The surface this binder covers is a mostly helical patch on a PIN domain nucleotide-binding protein from Clostridia, with exposed aliphatic side chains bordered by loops and charged residues. All structures and binding effects described here come from computation, not measurement.

Target sequence: MRLSGKIAVDANVILSALIGGKAIRVFIEAKELKFVTTDRAVGEVREYIPVLAKRKSLSRNVMEAVFSLLELEVVEKEAYLQHVPTALELIGRRDPDDADLVALALALNCPVWTNDNDLVELKEIKTLTTAEILCLVDSWENG

Starting design, a 75-residue minibinder: MSEDERRDRRKLRQLKVVLGIAQDALGEAIADGPEKNRVIVRHIQIVIRIVVRQLPRMEKRIERKARERAARGES

Modelled complex:
Amino acid sequence: MRLSGKIAVDANVILSALIGGKAIRVFIEAKELKFVTTDRAVGEVREYIPVLAKRKSLSRNVMEAVFSLLELEVVEKEAYLQHVPTALELIGRRDPDDADLVALALALNCPVWTNDNDLVELKEIKTLTTAEILCLVDSWENG
Amino acid sequence: MSEDERRDRRKLRQLKVVLGIAQDALGEAIADGPEKNRVIVRHIQIVIRIVVRQLPRMEKRIERKARERAARGES
């Protein structure tokens, strides 16, 4: 089955792509997907790039270049803000960083690309792990 | 030219910029010591491989859309 449409992406998935993880293949190769995220997630990515580059001895310049290449639509908080109280109730936390991503998925009625087990267990949203998406991408070989 | 075509051309330029940055970083890491920089060299090589694969796909897409527009505008 081919996956198409919008998918909400968490910060850790983005960071995984920047450090050479398999997620980078999804962003580049799965052109039928439209990747959306929150300004909070982008802020987290920008804050963690120098930390991860130093910790893993990676090129910060290459990480920043890859980040600029990723086609991400940053959805304004106003578009999902009304869903934030519901998202907080679902995840049982008061951390707005986690709630924003869930609220975005509710507002757009779209799946979340995440490897966070807490989110994968929620019944109210559909989730896809990197492994699940890669299985789909690998089956698209026509080239 | 449509917004889709402008976006595609911008993405092609971005892919070329990423490739240049990655190639320069790879050369620096190797010159500095490829064994001590093994992790960073692998990281950069993965990025280069993916970008290089995508360049001809994007060029083909841009050429196809340009031909389709020319055919419509020439009738």

From the binder's first helix, Leu15, Val18 and Ile21 cover target Leu69, Ala65 and Asn61. From its second, Ile40, His43, Ile44 and Val47 gather around target Leu58, Ser59 and Val62, while Ile50 and Gln54 meet target Ile24 and Ile28. Each candidate is made from the working design, the best so far, and compared with it.

Taken on its own, Gln54Leu is predicted to favor binding strongly. Glutamine at this second-helix position rests against target Ile28 alone, whereas leucine also lies against target Arg25 and Glu29, plausibly on the nonpolar stems of their side chains. Farther along, binder Met58 reaches target Ile28, and binder Arg61 gains a salt bridge to target Glu141, although it also nears the like charge of target Lys31. This candidate becomes the working design.

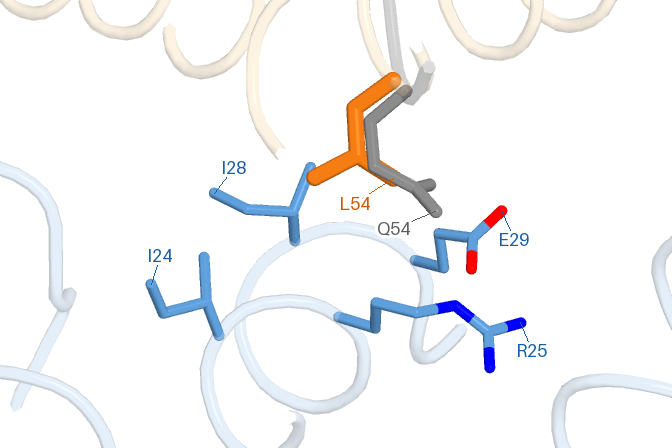
Gln54Leu, with the old binder laid onto the new pose, showing the old side chain in gray, the new one in orange and target Ile24, Arg25, Ile28 and Glu29 in blue. Each close-up shows one of several predicted models, with close polar atoms joined by dashes; the text follows the consensus of the predictions, so the two can differ.

After Gln14Leu, the binder is expected to bind far more loosely. Gln14, on the first helix, only grazes target Ser68, Leu69 and Glu71, and the leucine variant cannot be placed reliably. A polar side chain may suit this edge better, but such light contacts do not explain so large a loss.

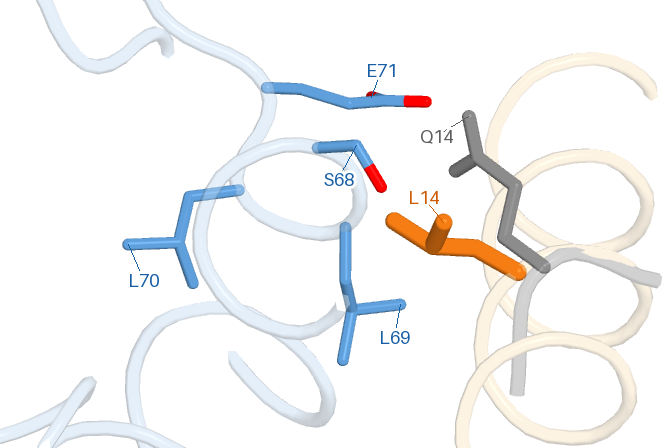
Gln14Leu laid onto the earlier design's pose, beside target Ser68, Leu69 and Glu71.

The modelled interface after Val47Trp is much less stable. Val47 sits midway along the second helix against target Val62 and Val66, a match of small hydrophobic groups. With tryptophan, no dependable pose emerges, which suggests that the indole ring is too bulky here. Valine stays.

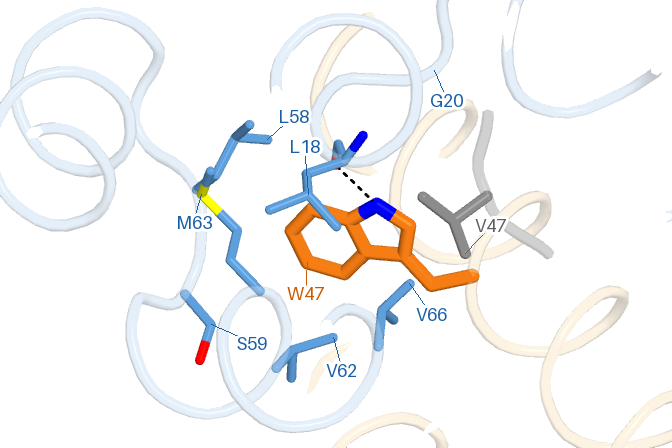
Val47Trp among target Leu18, Gly20, Val62 and Val66.

Here's my read on Ala25Leu: a large predicted loss in affinity. Ala25, on the first helix, just brushes target Ser59 and Val62. Leucine could in principle extend that contact, but the variant finds no convincing placement, so there may be room only for something small.

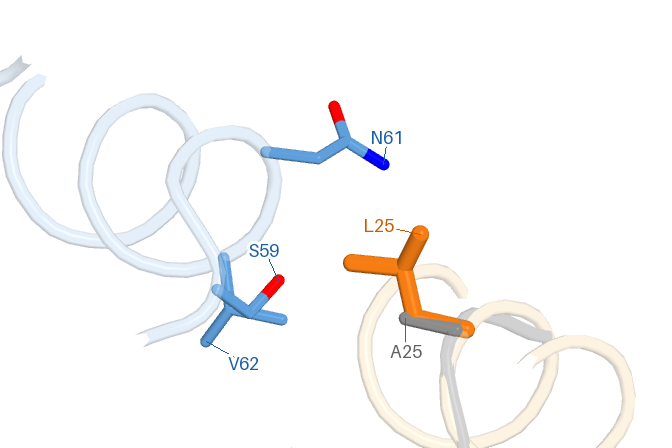
Ala25Leu laid onto the earlier design's pose, near target Ser59, Asn61 and Val62.

Taken as a pair, Leu15Val + His43Asn is computed to disfavor binding strongly. Leu15 lies against target Ile28 and Leu69. His43 hydrogen-bonds to the backbone of target Leu18 and Ser59 while nestling among target Ile19, Leu58 and Val62. Both replacements are smaller and may fall short of these partners, but the variant's pose is uncertain and neither change can be blamed separately.

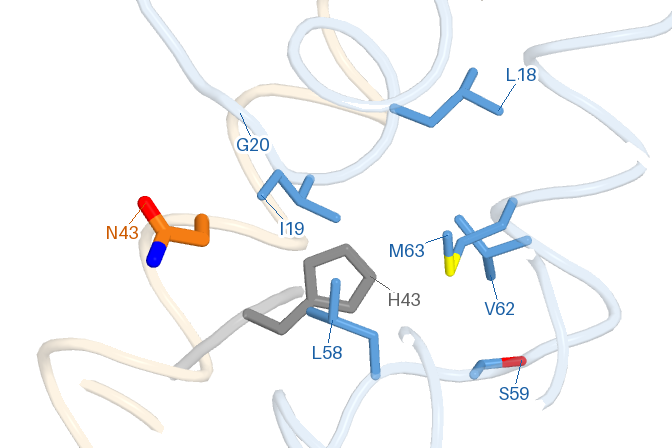
His43Asn with target Leu18, Ile19, Leu58, Ser59 and Val62.

After Val47Leu, predicted binding is far looser. Leucine keeps the hydrophobic character that suits target Val62 and Val66, yet the binder no longer settles into a clear position. It is longer than valine and branches farther from the backbone, so size and shape seem to matter here as well as chemistry.

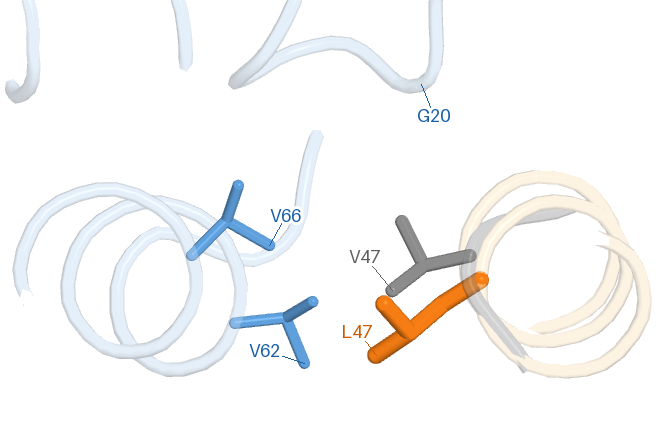
Val47Leu laid onto the earlier design's pose, facing target Gly20, Val62 and Val66.

The interface after Lys11His is predicted to be much less stable. From the first helix, Lys11 lies along target Ile28 and hydrogen-bonds to the backbone of target Phe27 and Ile28. Histidine, probably too short to reach those carbonyls, rests on target Glu71 instead. Binder Gln14 picks up target Leu69, but binder Arg61 loses its salt bridge to target Glu141. Lysine is retained.

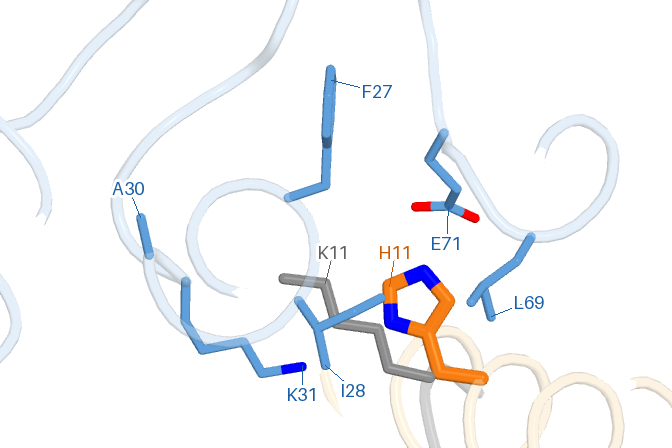
Lys11His beside target Phe27, Ile28 and Glu71.

My read on His43Tyr + Ile44Trp is a large loss in computed affinity. His43 supplies hydrogen bonds to the target backbone, and neighbouring Ile44 fits against target Ser59 and Val62. With larger rings at both positions, the model offers no trustworthy complex. Crowding is a reasonable guess, though either change could be responsible.

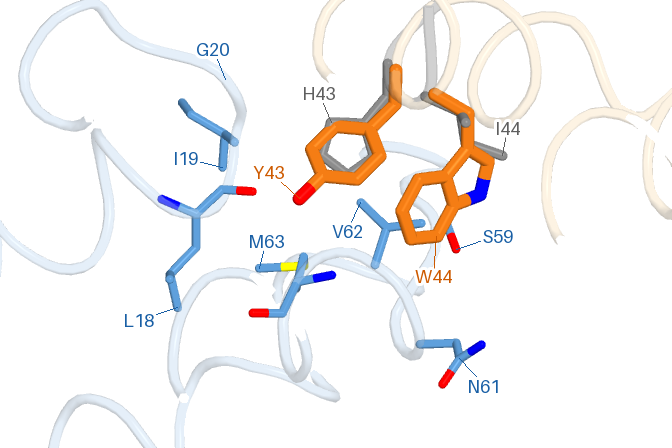
His43Tyr + Ile44Trp laid onto the earlier design's pose, with target Leu18, Ile19, Ser59 and Val62.

On its own, Val51Ile appears to favor binding in the model. Neither side chain at this second-helix position holds a steady contact with the target, and binder Val18 loses touch with target Leu69, so the contacts do not explain the gain. The added carbon might improve packing within the binder. Ile51 joins Leu54 in the working design.

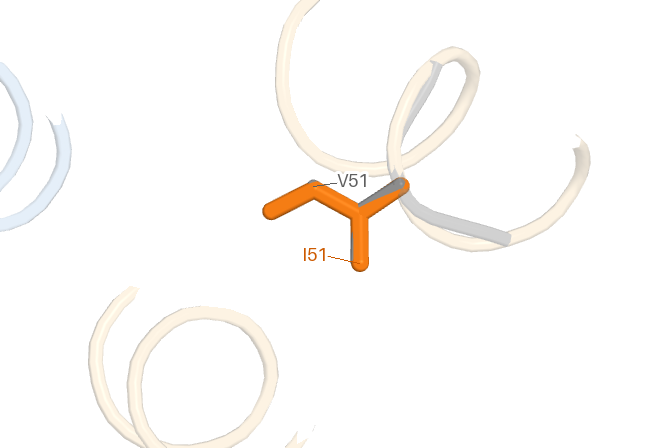
Val51Ile, with no target residue close enough to be drawn.

After Lys11Gly, the binder is expected to hold the target far more loosely. Glycine removes the side chain that bonds to the backbone of target Phe27 and Ile28 and leans on target Glu71, and no reliable pose remains. Glycine also tends to destabilize helices, which may add to the cost.

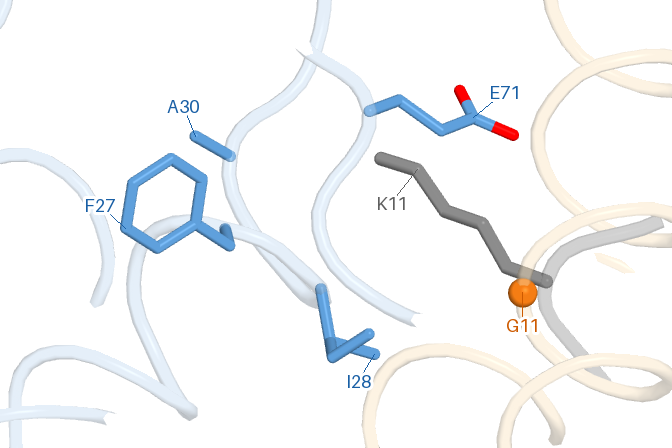
Lys11Gly laid onto the earlier design's pose, near target Phe27, Ile28 and Glu71.

The computed interface after Arg7Leu + Gln14Ile is much less stable. Both first-helix residues make only glancing contacts, Arg7 with target Glu32 and Glu71, and Gln14 with target Ser68, Leu69 and Glu71. The variant's placement is unresolved. As with Gln14Leu, hydrophobic groups may be ill suited to this acidic rim, but the effects of the two changes cannot be separated.

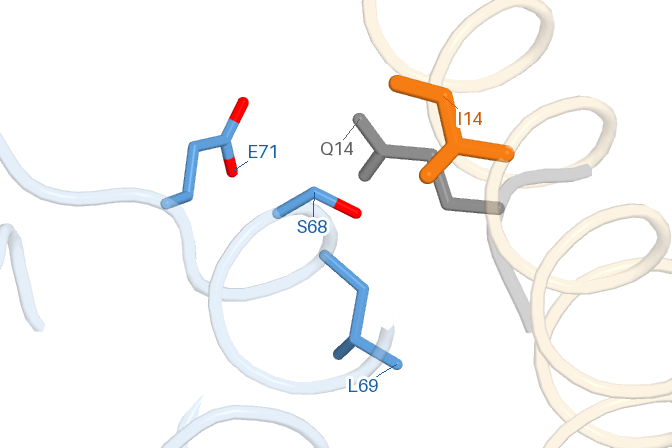
Gln14Ile beside target Ser68, Leu69 and Glu71.

I read Lys11Phe as a loss in predicted affinity. The ring keeps lysine's contact with target Ile28 and Glu71 and adds target Lys31 and Leu69, but it cannot donate hydrogen bonds to the target backbone. Among other shifts, binder Arg7 gains a salt bridge to target Glu71 while nearing the like charge of target Lys31, and binder Ile50 leaves target Gly20. Broader packing apparently does not repay the lost hydrogen bonds, and Lys11 stays.

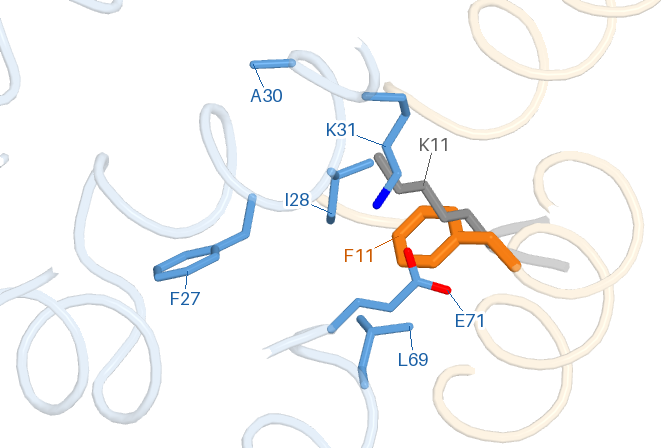
Lys11Phe among target Phe27, Ile28, Lys31, Leu69 and Glu71.

Taken alone, Ile44Val is predicted to disfavor binding. Isoleucine spans target Ser59 and Val62, while the shorter valine reaches only the latter. Binder Ile40 also loses its packing against target Ser57, although binder Val18 regains target Leu69. Isoleucine's extra carbon probably helps seat the second helix against this target loop.

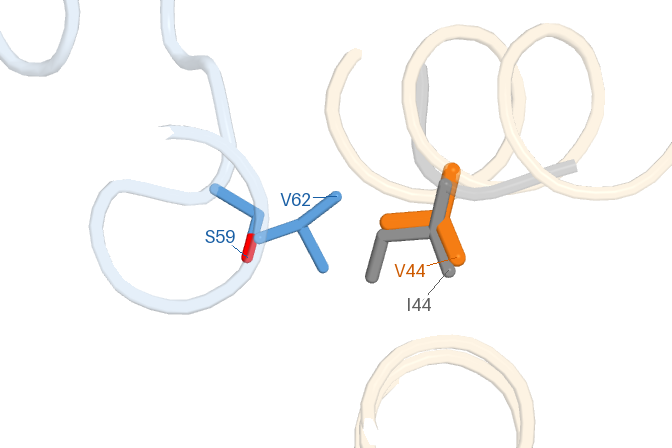
Ile44Val facing target Ser59 and Val62.

After Leu15Tyr, modelled binding is far weaker. Leucine bridges target Ile28 and Leu69, but tyrosine keeps only the latter. Binder Lys11 loses its hydrogen bonds to the target backbone, and binder Arg10 its salt bridge to target Glu71. Leucine seems to fit this spot closely, and the larger ring may push the nearby part of the first helix out of place.

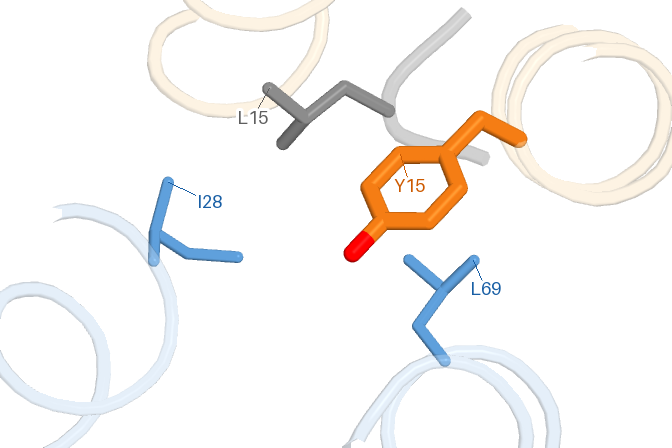
Leu15Tyr with target Ile28 and Leu69.

The interface after Ile40Glu + Lys65Asp is predicted to be more stable. Early in the second helix, Glu40 keeps the backbone-to-backbone hydrogen bond with target Ser57 and the contact with target Ser59, while giving up isoleucine's packing against target Ser57 and Leu58. Toward the other end, Lys65 has no steady partner, whereas Asp65 forms a salt bridge with target Lys31. That charge pairing is a plausible source of the gain, but neither change is tested alone. Both enter the working design.

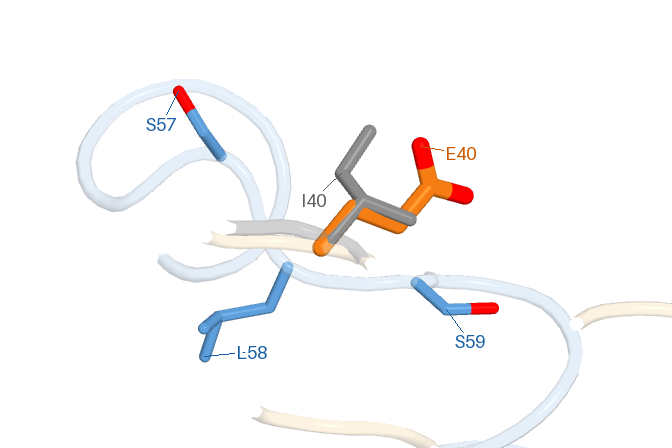
Ile40Glu beside target Ser57, Leu58 and Ser59.

Here's my read on Arg7Lys: probably no real difference in predicted affinity. Arginine only skims target Glu32 and Glu71, while lysine keeps the positive charge and hydrogen-bonds to the backbone of target Lys31. At an exposed edge, where water competes, such a bond may be worth little. The working design keeps Arg7.

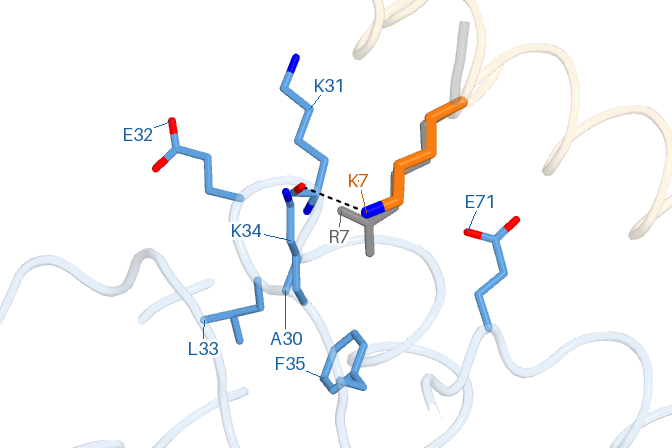
Arg7Lys near target Lys31, Glu32 and Glu71.

Taken on its own in the current working design, Val47Trp is computed to disfavor binding strongly. This time there is a pose to inspect. Tryptophan keeps valine's contacts with target Val62 and Val66, spreads over target Ala17 through Gly20 and Ile24, and hydrogen-bonds to the backbone of target Leu18. Meanwhile, binder His43 loses its bonds to target Leu18 and Ser59 and its contact with target Ile19. The ring seems to gain its contacts by displacing the histidine, consistent with limited room at position 47, and the change is dropped.

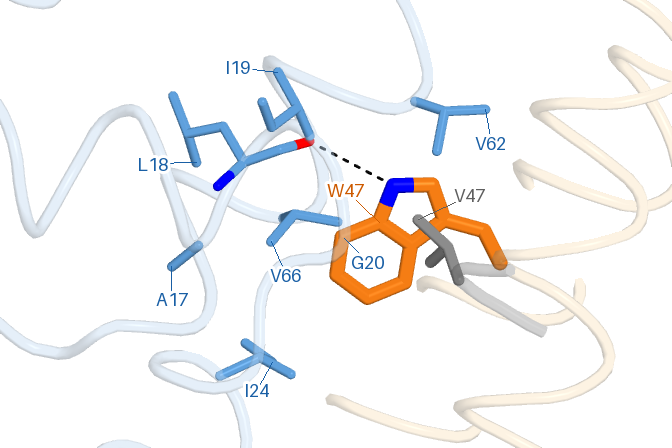
Val47Trp among target Leu18, Ile19, Gly20, Ile24, Val62 and Val66.

The best design overall carries Ile40Glu + Val51Ile + Gln54Leu + Lys65Asp. It is predicted to bind far better than the start, and its interface is modelled with confidence.

Final sequence: MSEDERRDRRKLRQLKVVLGIAQDALGEAIADGPEKNRVEVRHIQIVIRIIVRLLPRMEKRIERDARERAARGES

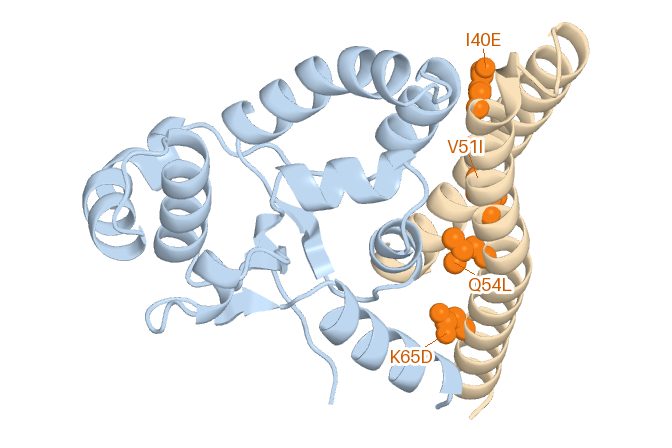
The whole final complex, with the target in pale blue, the binder in pale orange and the side chains that differ from the start as orange spheres.

Against this target, the predictions favor closely sized aliphatic side chains in the middle of the interface: binder Leu15 between target Ile28 and Leu69, binder Ile44 and Val47 around target Val62, and binder Leu54 over target Ile28. They also favor keeping binder Lys11 and His43, whose side chains hydrogen-bond to the target backbone. Isoleucine is preferred to valine at binder position 51, away from direct contact. At the margins the preference is for polar or charged binder residues, including Gln14, either arginine or lysine at position 7, and Glu40 together with Asp65, which faces target Lys31.

The predictions argue against added bulk at binder positions 15, 25 and 47, a shorter side chain at 44, and a hydrophobic one at 14. They also disfavor changes that add contact at the expense of the hydrogen bonds from Lys11 or His43 to the target backbone.